The target is the DnrO protein from Pseudomonas.

Target sequence: MTMHYRSLLLPLLLGSLSLGTATASLAAGGHDHHQHGDSAQTLRLDNGKRWVTDAPLRKAMGELGSALHATHDAIHQDRLPTAEYERLAALVNDRVAYMVKNCSLPEQADAQLHLIIASLMAGAEEMAGHGGEGRRAGAVRVIMALNDYGSHFDDPTFKRF

Starting nanobody, numbered sequentially along the chain: ELQLVESGGGLVQAGGSLTVSCAASGDIRNILVMGWSRQAPGKERELVAEILGRTIENYADTVKGRFTISRDNAKNTLYLQMNSLKPEDTAMYYCAALRLTSGYEFRRHWGQGTQVTVSG

This is the structural model for those sequences.
């Protein structure tokens, strides 16, 4: 039984359970019950394959990808105006809200998407001028998160950077 | 090191209201998501509500319209206002946070939980 911390999308209440495999190995030590100790969270593939996507996810990520491709050169040349960084930040927030409301992925895929969305949100905060390494660095973080989506999720229409 | 401490649990009658709180302390920088999960005896832990970034709220269908999540940034405290409580809301309520470390690794942190018991 897999314990899932689905936090970005509606969970599938399948009665499936968090089960560390029967091995006593690296089952991360917290493979079941009270699990909750602090833990590292990393992006991974689904047994070597990209995670399943649904139409709302592909739509939101496609629109984000298009916006960042359109501004890519200006970002790298450090010529994108402040107002445009703020517009991109608002778009990221809007598309994340859309995904939270509309996506319906299996629990494990949803947990992985949650990490990508967290990176998108961190970059959006920076692009909006709220802390971090500056607006351009925020845009780079969003681009990196979009590349992570492309490499970990099965979306044939998504163009990487 | 980020610490999360829940409080405010207790016994309440069905139809009543209760607020639980989660105080964050320690390394509170770069918290990307905060939320509440709950676990009833013999059941899996399930998401109840969360705030992503500053403004994006997400609720489980079972609590939508009855529960409200909110955040007081000045106090670094997360709240869950629970109204119209039902016996099926009885559970241990856990605060959780997803943080990005200075090494650009994600860390999920959990509190110890606060018990909510709804009678009747």
């Amino acid at each position: 039984m897999t314990m899932h911390y689905r936090s970005l999308l509606l969970p599938l209440l399948l009665g499936s359970l968090s089960l560390g495999t029967a091995t006593a190995s690296l089952a991360a030590g917290g493979h079941d019950h009270h699990q909750h100790g602090d833990s590292a969270q990393t992006l991974r593939l689904d047994n070597g394959k990209r995670w399943v996507t649904d139409a709302p996810l592909r739509k939101a990520m496609g629109e984000l990808g298009s916006a960042l491709h359109a501004t890519h050169d200006a970002i790298h040349q450090d010529r994108l105006p402040t107002a445009e960084y703020e517009r991109l930040a608002a778009l990221v927030n809007d598309r994340v809200a859309y995904m939270v409301k509309n996506c319906s992925l299996p629990e494990q895929a949803d947990a992985q998407l949650h990490l990508i969305i967290a990176s998108l949100m961190a970059g959006a905060e920076e692009m909006a001028g709220h802390g971090g390494e500056g607006r351009r660095a925020g845009a780079v973080r969003v681009i990196m998160a979009l590349n992570d989506y492309g490499s970990h999720f099965d979306d044939p229409t998504f163009k990487r950077f | 090191e980020l610490q999360l401490v829940e409080s405010g649990g207790g016994l309440v009658q069905a139809g009543g209201s209760l607020t639980v709180s989660c105080a964050a302390s320690g390394d509170i920088r770069n918290i990307l998501v905060m939320g509440w999960s709950r676990q009833a005896p013999g059941k899996e832990r399930e998401l109840v509500a969360e705030i992503l970034g500053r403004t994006i709220e997400n609720y489980a269908d079972t609590v939508k319209g009855r529960f409200t999540i909110s955040r007081d940034n000045a106090k670094n405290t997360l709240y869950l206002q629970m109204n119209s409580l039902k016996p099926e809301d009885t559970a241990m309520y856990y605060c959780a946070a997803l943080r990005l470390t200075s090494g650009y690794e994600f860390r999920r942190h959990w509190g110890q939980g606060t018990q909510v018991t709804v009678s009747g």

All structures and binding outcomes here are computed, not measured.

Mutant 1. Is changing the binder's R to H at position 54 and F to T at position 106 predicted to give the target a stronger partner than the starting design?

Prediction: No, a weaker one. Binder R54, in CDR2, forms a salt bridge with target E125. Binder F106, in CDR3, lies against target Q41, L115 and A118 and shares a backbone hydrogen bond with Q41. The mutant has no reliable modelled placement. Losing either the charge or the aromatic ring could be responsible.

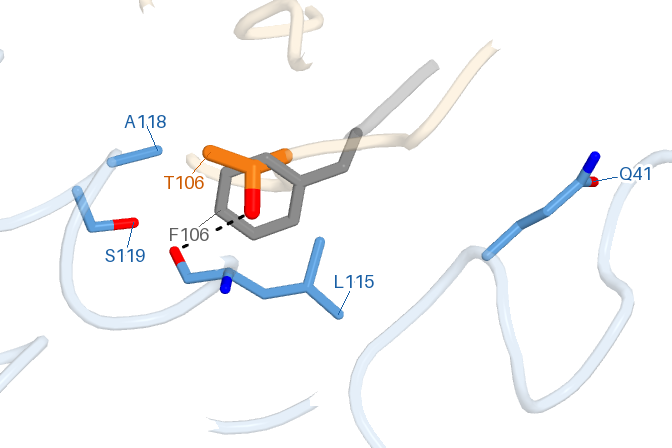
F to T at position 106, with the old side chain in gray, the new one in orange and target Q41, L115, A118 and S119 in blue. These views use one predicted model apiece and draw its polar contacts as dashes; a bond that most other predictions lack is treated as absent in the text.

Mutant 2. Do E to I at position 57 and R to P at position 108 improve the modelled fit with the target?

Prediction: No, binding worsens. Binder E57, in CDR2, only grazes target V100, while R108, in CDR3, rests on target Q41 and makes a backbone hydrogen bond with target S39. No dependable complex emerges. Proline restricts the backbone and lacks an amide hydrogen, so it may disrupt that pairing, though the two edits are not separated.

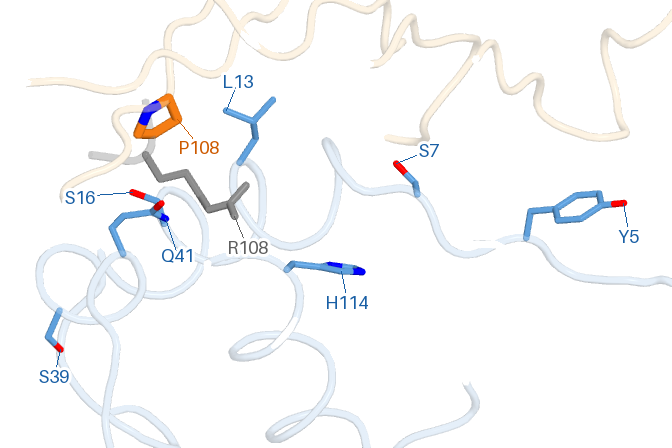
R to P at position 108, with target residues including S39 and Q41.

Mutant 3. Does R to S at position 108 rate as helpful, harmful or neutral?

Prediction: It hurts. With serine, the binder cannot be placed with confidence. Serine could in principle keep the backbone bond to target S39, which suggests that arginine's long side chain against target Q41, or its charge, also matters.

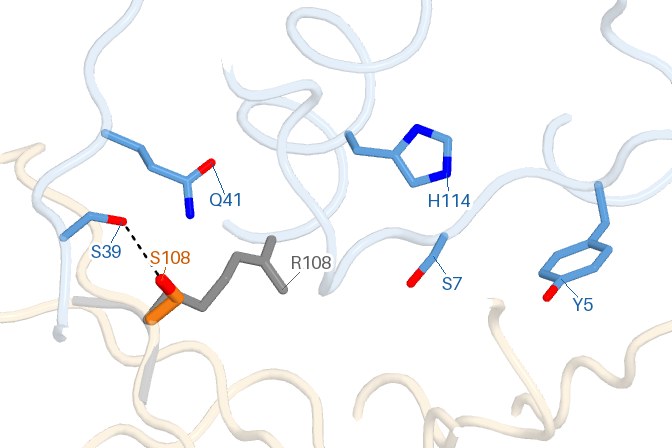
R to S at position 108, with target residues including S39, Q41 and H114.

Mutant 4. What impact does F to L at position 106 have on predicted binding strength?

Prediction: Binding strength decreases. Phenylalanine spans target Q41, L115 and A118, whereas the leucine mutant finds no convincing pose. Hydrophobicity alone seems insufficient here, and the ring's size and flat face probably count.

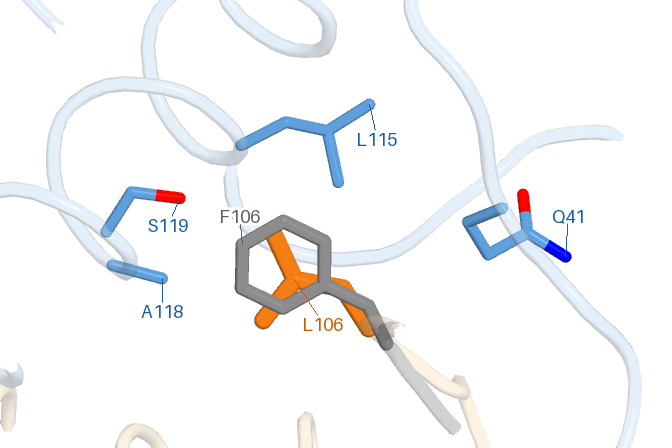
F to L at position 106, with target Q41, L115, A118 and S119.

Mutant 5. What is the expected binding outcome of L to V at position 52 with L to F at position 98?

Prediction: Probably diminished binding. Binder L52, in CDR2, meets target V100, and binder L98, in CDR3, meets target L115. The new contacts are too uncertain to read. Valine may fall short of its partner, or phenylalanine may crowd its neighbours.

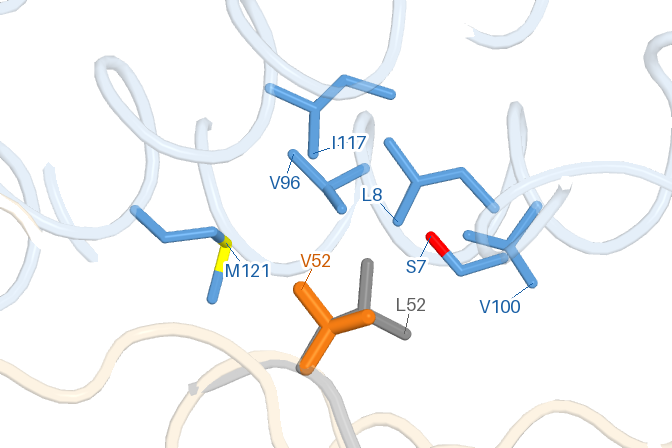
L to V at position 52, overlaid on the earlier design's pose, with target residues including V96, V100 and M121.

Mutant 6. Would E to L at position 50 and R to Y at position 107 be expected to leave the nanobody binding any differently?

Prediction: Yes, more weakly, so the starting design remains the running best. Binder E50, in CDR2, brushes target H114, and R107, in CDR3, brushes target S39 and A40. These light contacts do not explain the result, and the mutant yields no trustworthy structure. Both edits remove a charge, which may contribute.

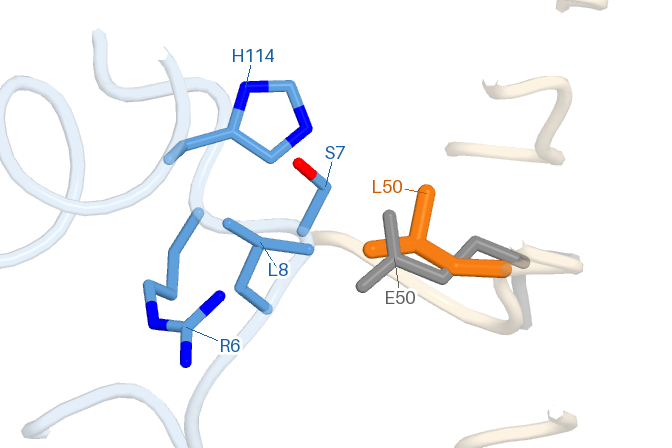
E to L at position 50, overlaid on the earlier design's pose, with target R6, S7, L8 and H114.

Mutant 7. Is L to I at position 32 predicted to give the target a stronger partner than the running best?

Prediction: Yes, a much stronger one, and it becomes the running best. This CDR1 position sits against A118 and A122 on a target helix both before and after the edit. The binder shifts, however, and its Y104 gains contact with target M144. Isoleucine branches closer to the backbone than leucine and may seat better against the small alanines.

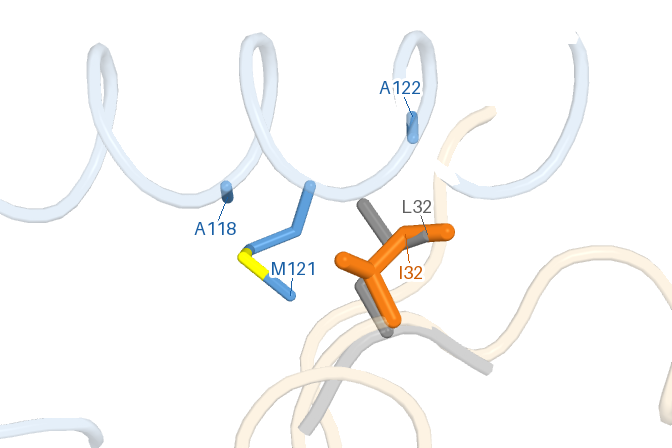
L to I at position 32, with target A118, M121 and A122.

Mutant 8. Do N to G at position 30 and V to I at position 33 improve modelled complementarity at the interface?

Prediction: Yes, binding improves, and both CDR1 edits join I32 in the running best. Position 30 has no lasting target contact in either form. Binder V33 grazes target A118, and the longer I33 also just reaches target H114. As the pose adjusts from mutant 7, binder F106 trades target S119 for L115, binder W110 gains a backbone hydrogen bond with target G37, and binder H109 loses its hydrogen bond to target D38. Either the added bulk or glycine's flexibility might drive this reseating.

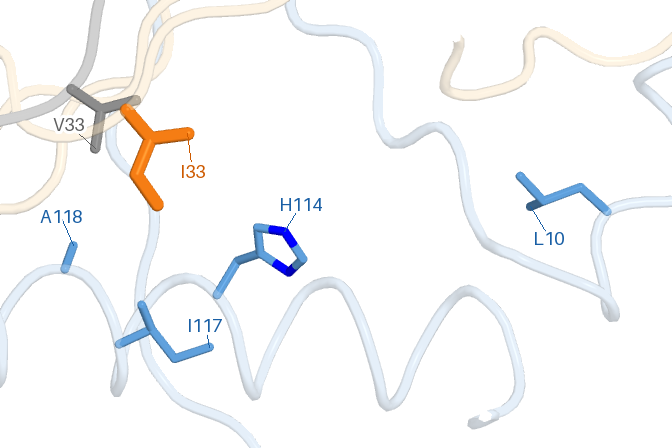
V to I at position 33, with target L10, H114, I117 and A118.

Mutant 9. Does N to I at position 58 help, hurt or make no difference?

Prediction: It hurts badly. Both side chains at this CDR2 position touch target V100, but the binder moves, and its L52, I56 and L98 lose target V100, N93 and L115, respectively. A hydrophobic residue looks a natural match for valine, yet here it appears to cost packing elsewhere.

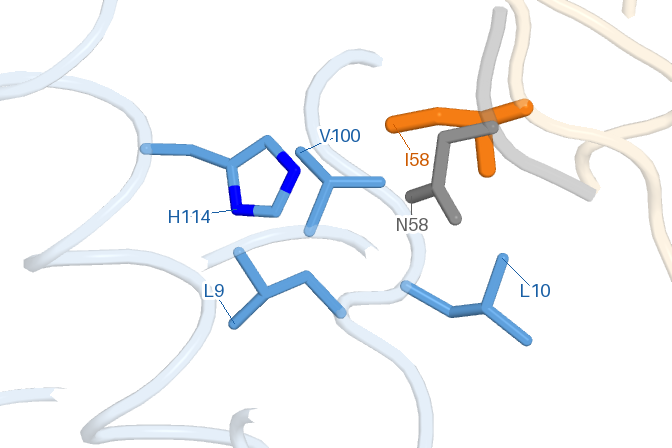
N to I at position 58, with target L9, L10, V100 and H114.

Mutant 10. How does R to K at position 54 affect computed binding strength?

Prediction: Binding strength decreases sharply. Arginine both lies against target E125 and forms a salt bridge with it. Lysine keeps the charge but gives no well-defined complex, suggesting that arginine's reach and its flat, hydrogen-bonding guanidinium group are needed too.

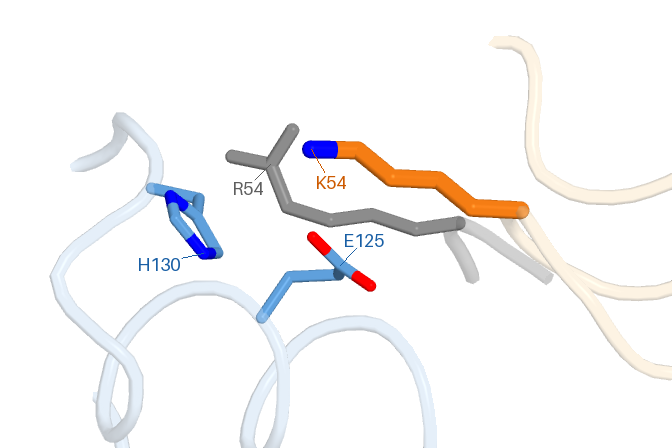
R to K at position 54, with target E125 and H130.

Mutant 11. What binding outcome is expected from E to L at position 57 and R to G at position 108?

Prediction: Probably greatly diminished binding. Binder E57 only skims target V100, whereas R108 engages target S39 and Q41. Where the mutant would sit is unclear. Glycine removes the side chain and loosens the backbone, which fits the earlier losses at position 108, although the edit at 57 may share responsibility.

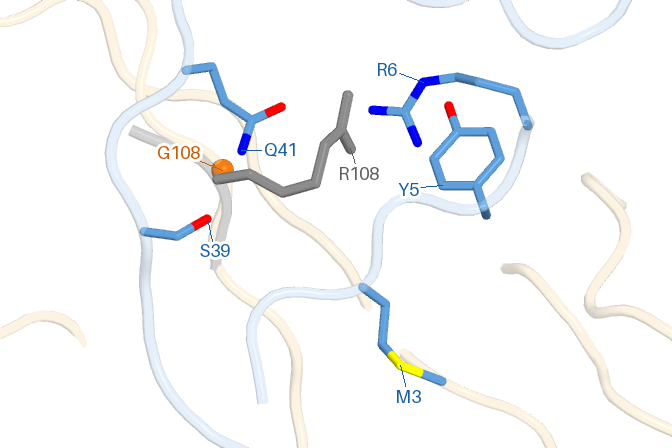
R to G at position 108, overlaid on the earlier design's pose, with target residues including S39 and Q41.

Mutant 12. Would I to T at position 56 leave the modelled nanobody binding differently from the running best?

Prediction: Yes, far more weakly. Binder I56, in CDR2, nestles among target N93, V96, A97 and M121, a mostly nonpolar helical patch. In the shifted pose, T56 merely brushes target D110, and binder W110 loses its backbone bond with target G37. Threonine is probably too small and polar for the patch.

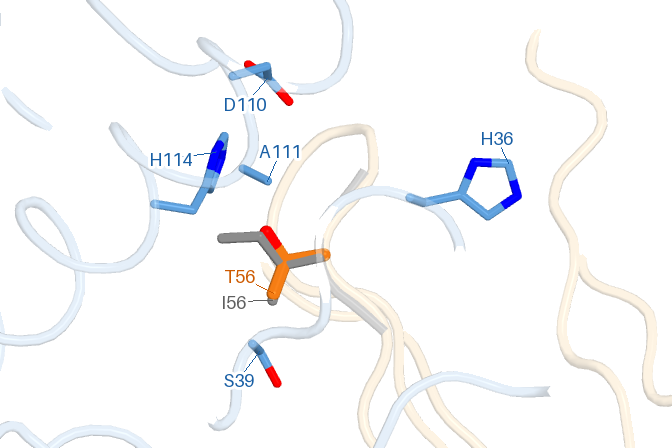
I to T at position 56, with the old binder overlaid on the new pose and target residues including D110, A111 and H114.

Mutant 13. Are N to V at position 58 and H to N at position 109 predicted to make a stronger partner for the target?

Prediction: No, a weaker one. Binder V58 still meets target V100, and N109, in CDR3, adds a hydrogen bond to the existing contact with target D38. The binder shifts so that its W110 and Q112 reach target H36, but its L52 leaves target V100 and its Y104 leaves target R141. The lost packing apparently outweighs the gains.

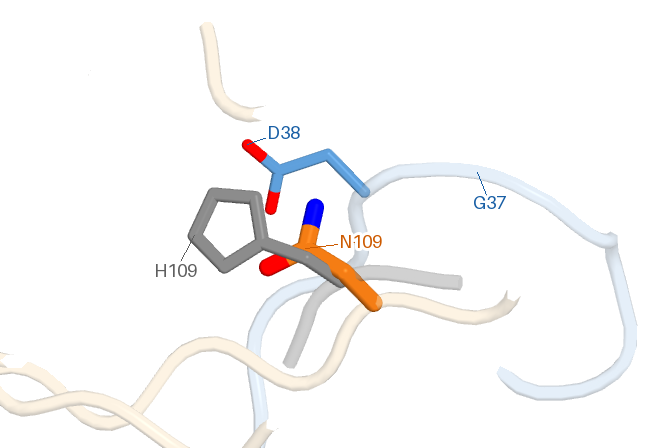
H to N at position 109, with target G37 and D38.

Mutant 14. Do R to S at position 54 and N to W at position 58 improve the computed fit at the interface?

Prediction: No, binding worsens greatly. Serine cannot reproduce R54's salt bridge with target E125, and tryptophan may be too bulky where N58 meets target V100. No credible arrangement is found, and either edit could be the cause.

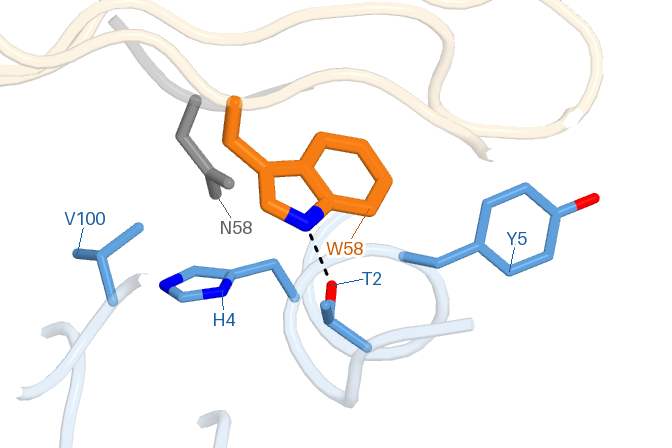
N to W at position 58, with target T2, H4, Y5 and V100.

Mutant 15. Is N to W at position 58 with R to S at position 108 helpful, harmful or neutral?

Prediction: It hurts severely. The original residues contact target V100, S39 and Q41, while their replacements cannot be located reliably. S108 is already unfavorable alone in the starting design, so tryptophan's share of the loss is unknown.

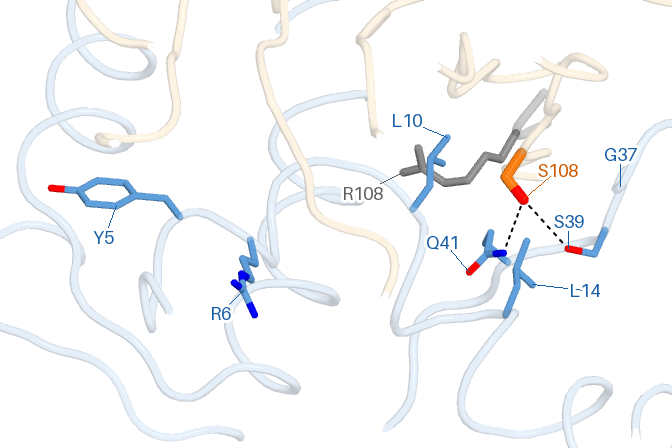
R to S at position 108, with target residues including G37, S39 and Q41.

Mutant 16. What is the impact of N to I at position 58 and Y to A at position 104 on predicted binding strength?

Prediction: Binding strength decreases steeply. Binder Y104, in CDR3, leans on target R141, but alanine keeps no stable contact. Position 58 still touches target V100. As the binder moves, its I33 settles against target H114 and its H109 hydrogen-bonds to target D38. However, binder E50 loses its hydrogen bond to H114, and L52 and L98 lose target V100 and L115. Those last two losses echo mutant 9, so I58 may account for much of the drop.

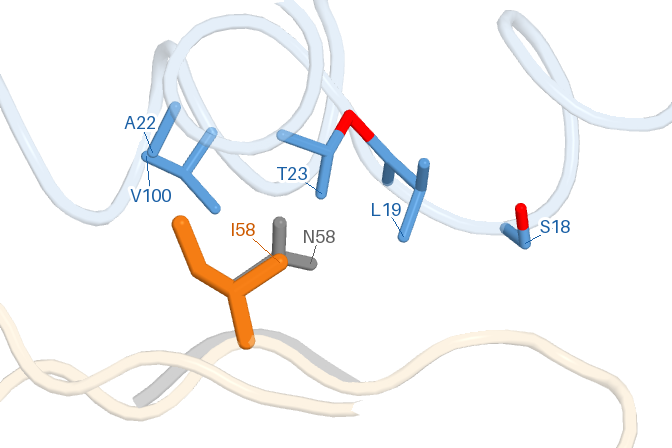
N to I at position 58, with the old binder overlaid on the new pose and target residues including L19, A22 and V100.

The overall best is mutant 8, which is predicted to bind far better than the start. It carries N to G at position 30, L to I at position 32 and V to I at position 33.

Final sequence: ELQLVESGGGLVQAGGSLTVSCAASGDIRGIIIMGWSRQAPGKERELVAEILGRTIENYADTVKGRFTISRDNAKNTLYLQMNSLKPEDTAMYYCAALRLTSGYEFRRHWGQGTQVTVSG

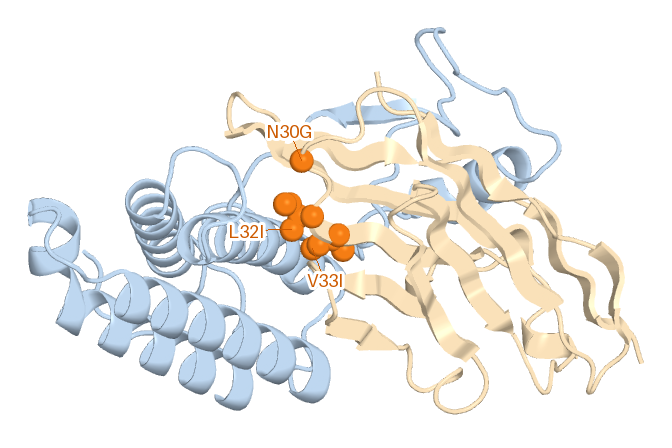
The whole final complex, with the target in pale blue, the binder in pale orange and the side chains that differ from the start as orange spheres.

Against the target's helices, the predictions favor closely fitted nonpolar side chains: binder I32 on target A118 and A122, I56 in the patch around target V96 and M121, and aromatic F106 across target Q41, L115 and A118. Binder L52 and L98 add packing on target V100 and L115, and Y104 covers target R141, though none of these three is edited alone. G30 and I33 are favored as a pair.

Among polar positions, the predictions favor arginine at 54 for target E125, asparagine at 58 beside target V100, and arginine at 108 against target Q41. In the final model, the backbone of binder F106, R108 and W110 pairs with the target strand at Q41, S39 and G37, while binder E50 hydrogen-bonds to target H114 and R107 forms a salt bridge with target D38.

The predictions argue against replacing R54 or R108, putting threonine at 56, removing the ring at 106, or placing a branched or bulky hydrophobic residue at 58. They favor keeping the CDR2 and CDR3 contacts intact while making small changes of shape in CDR1.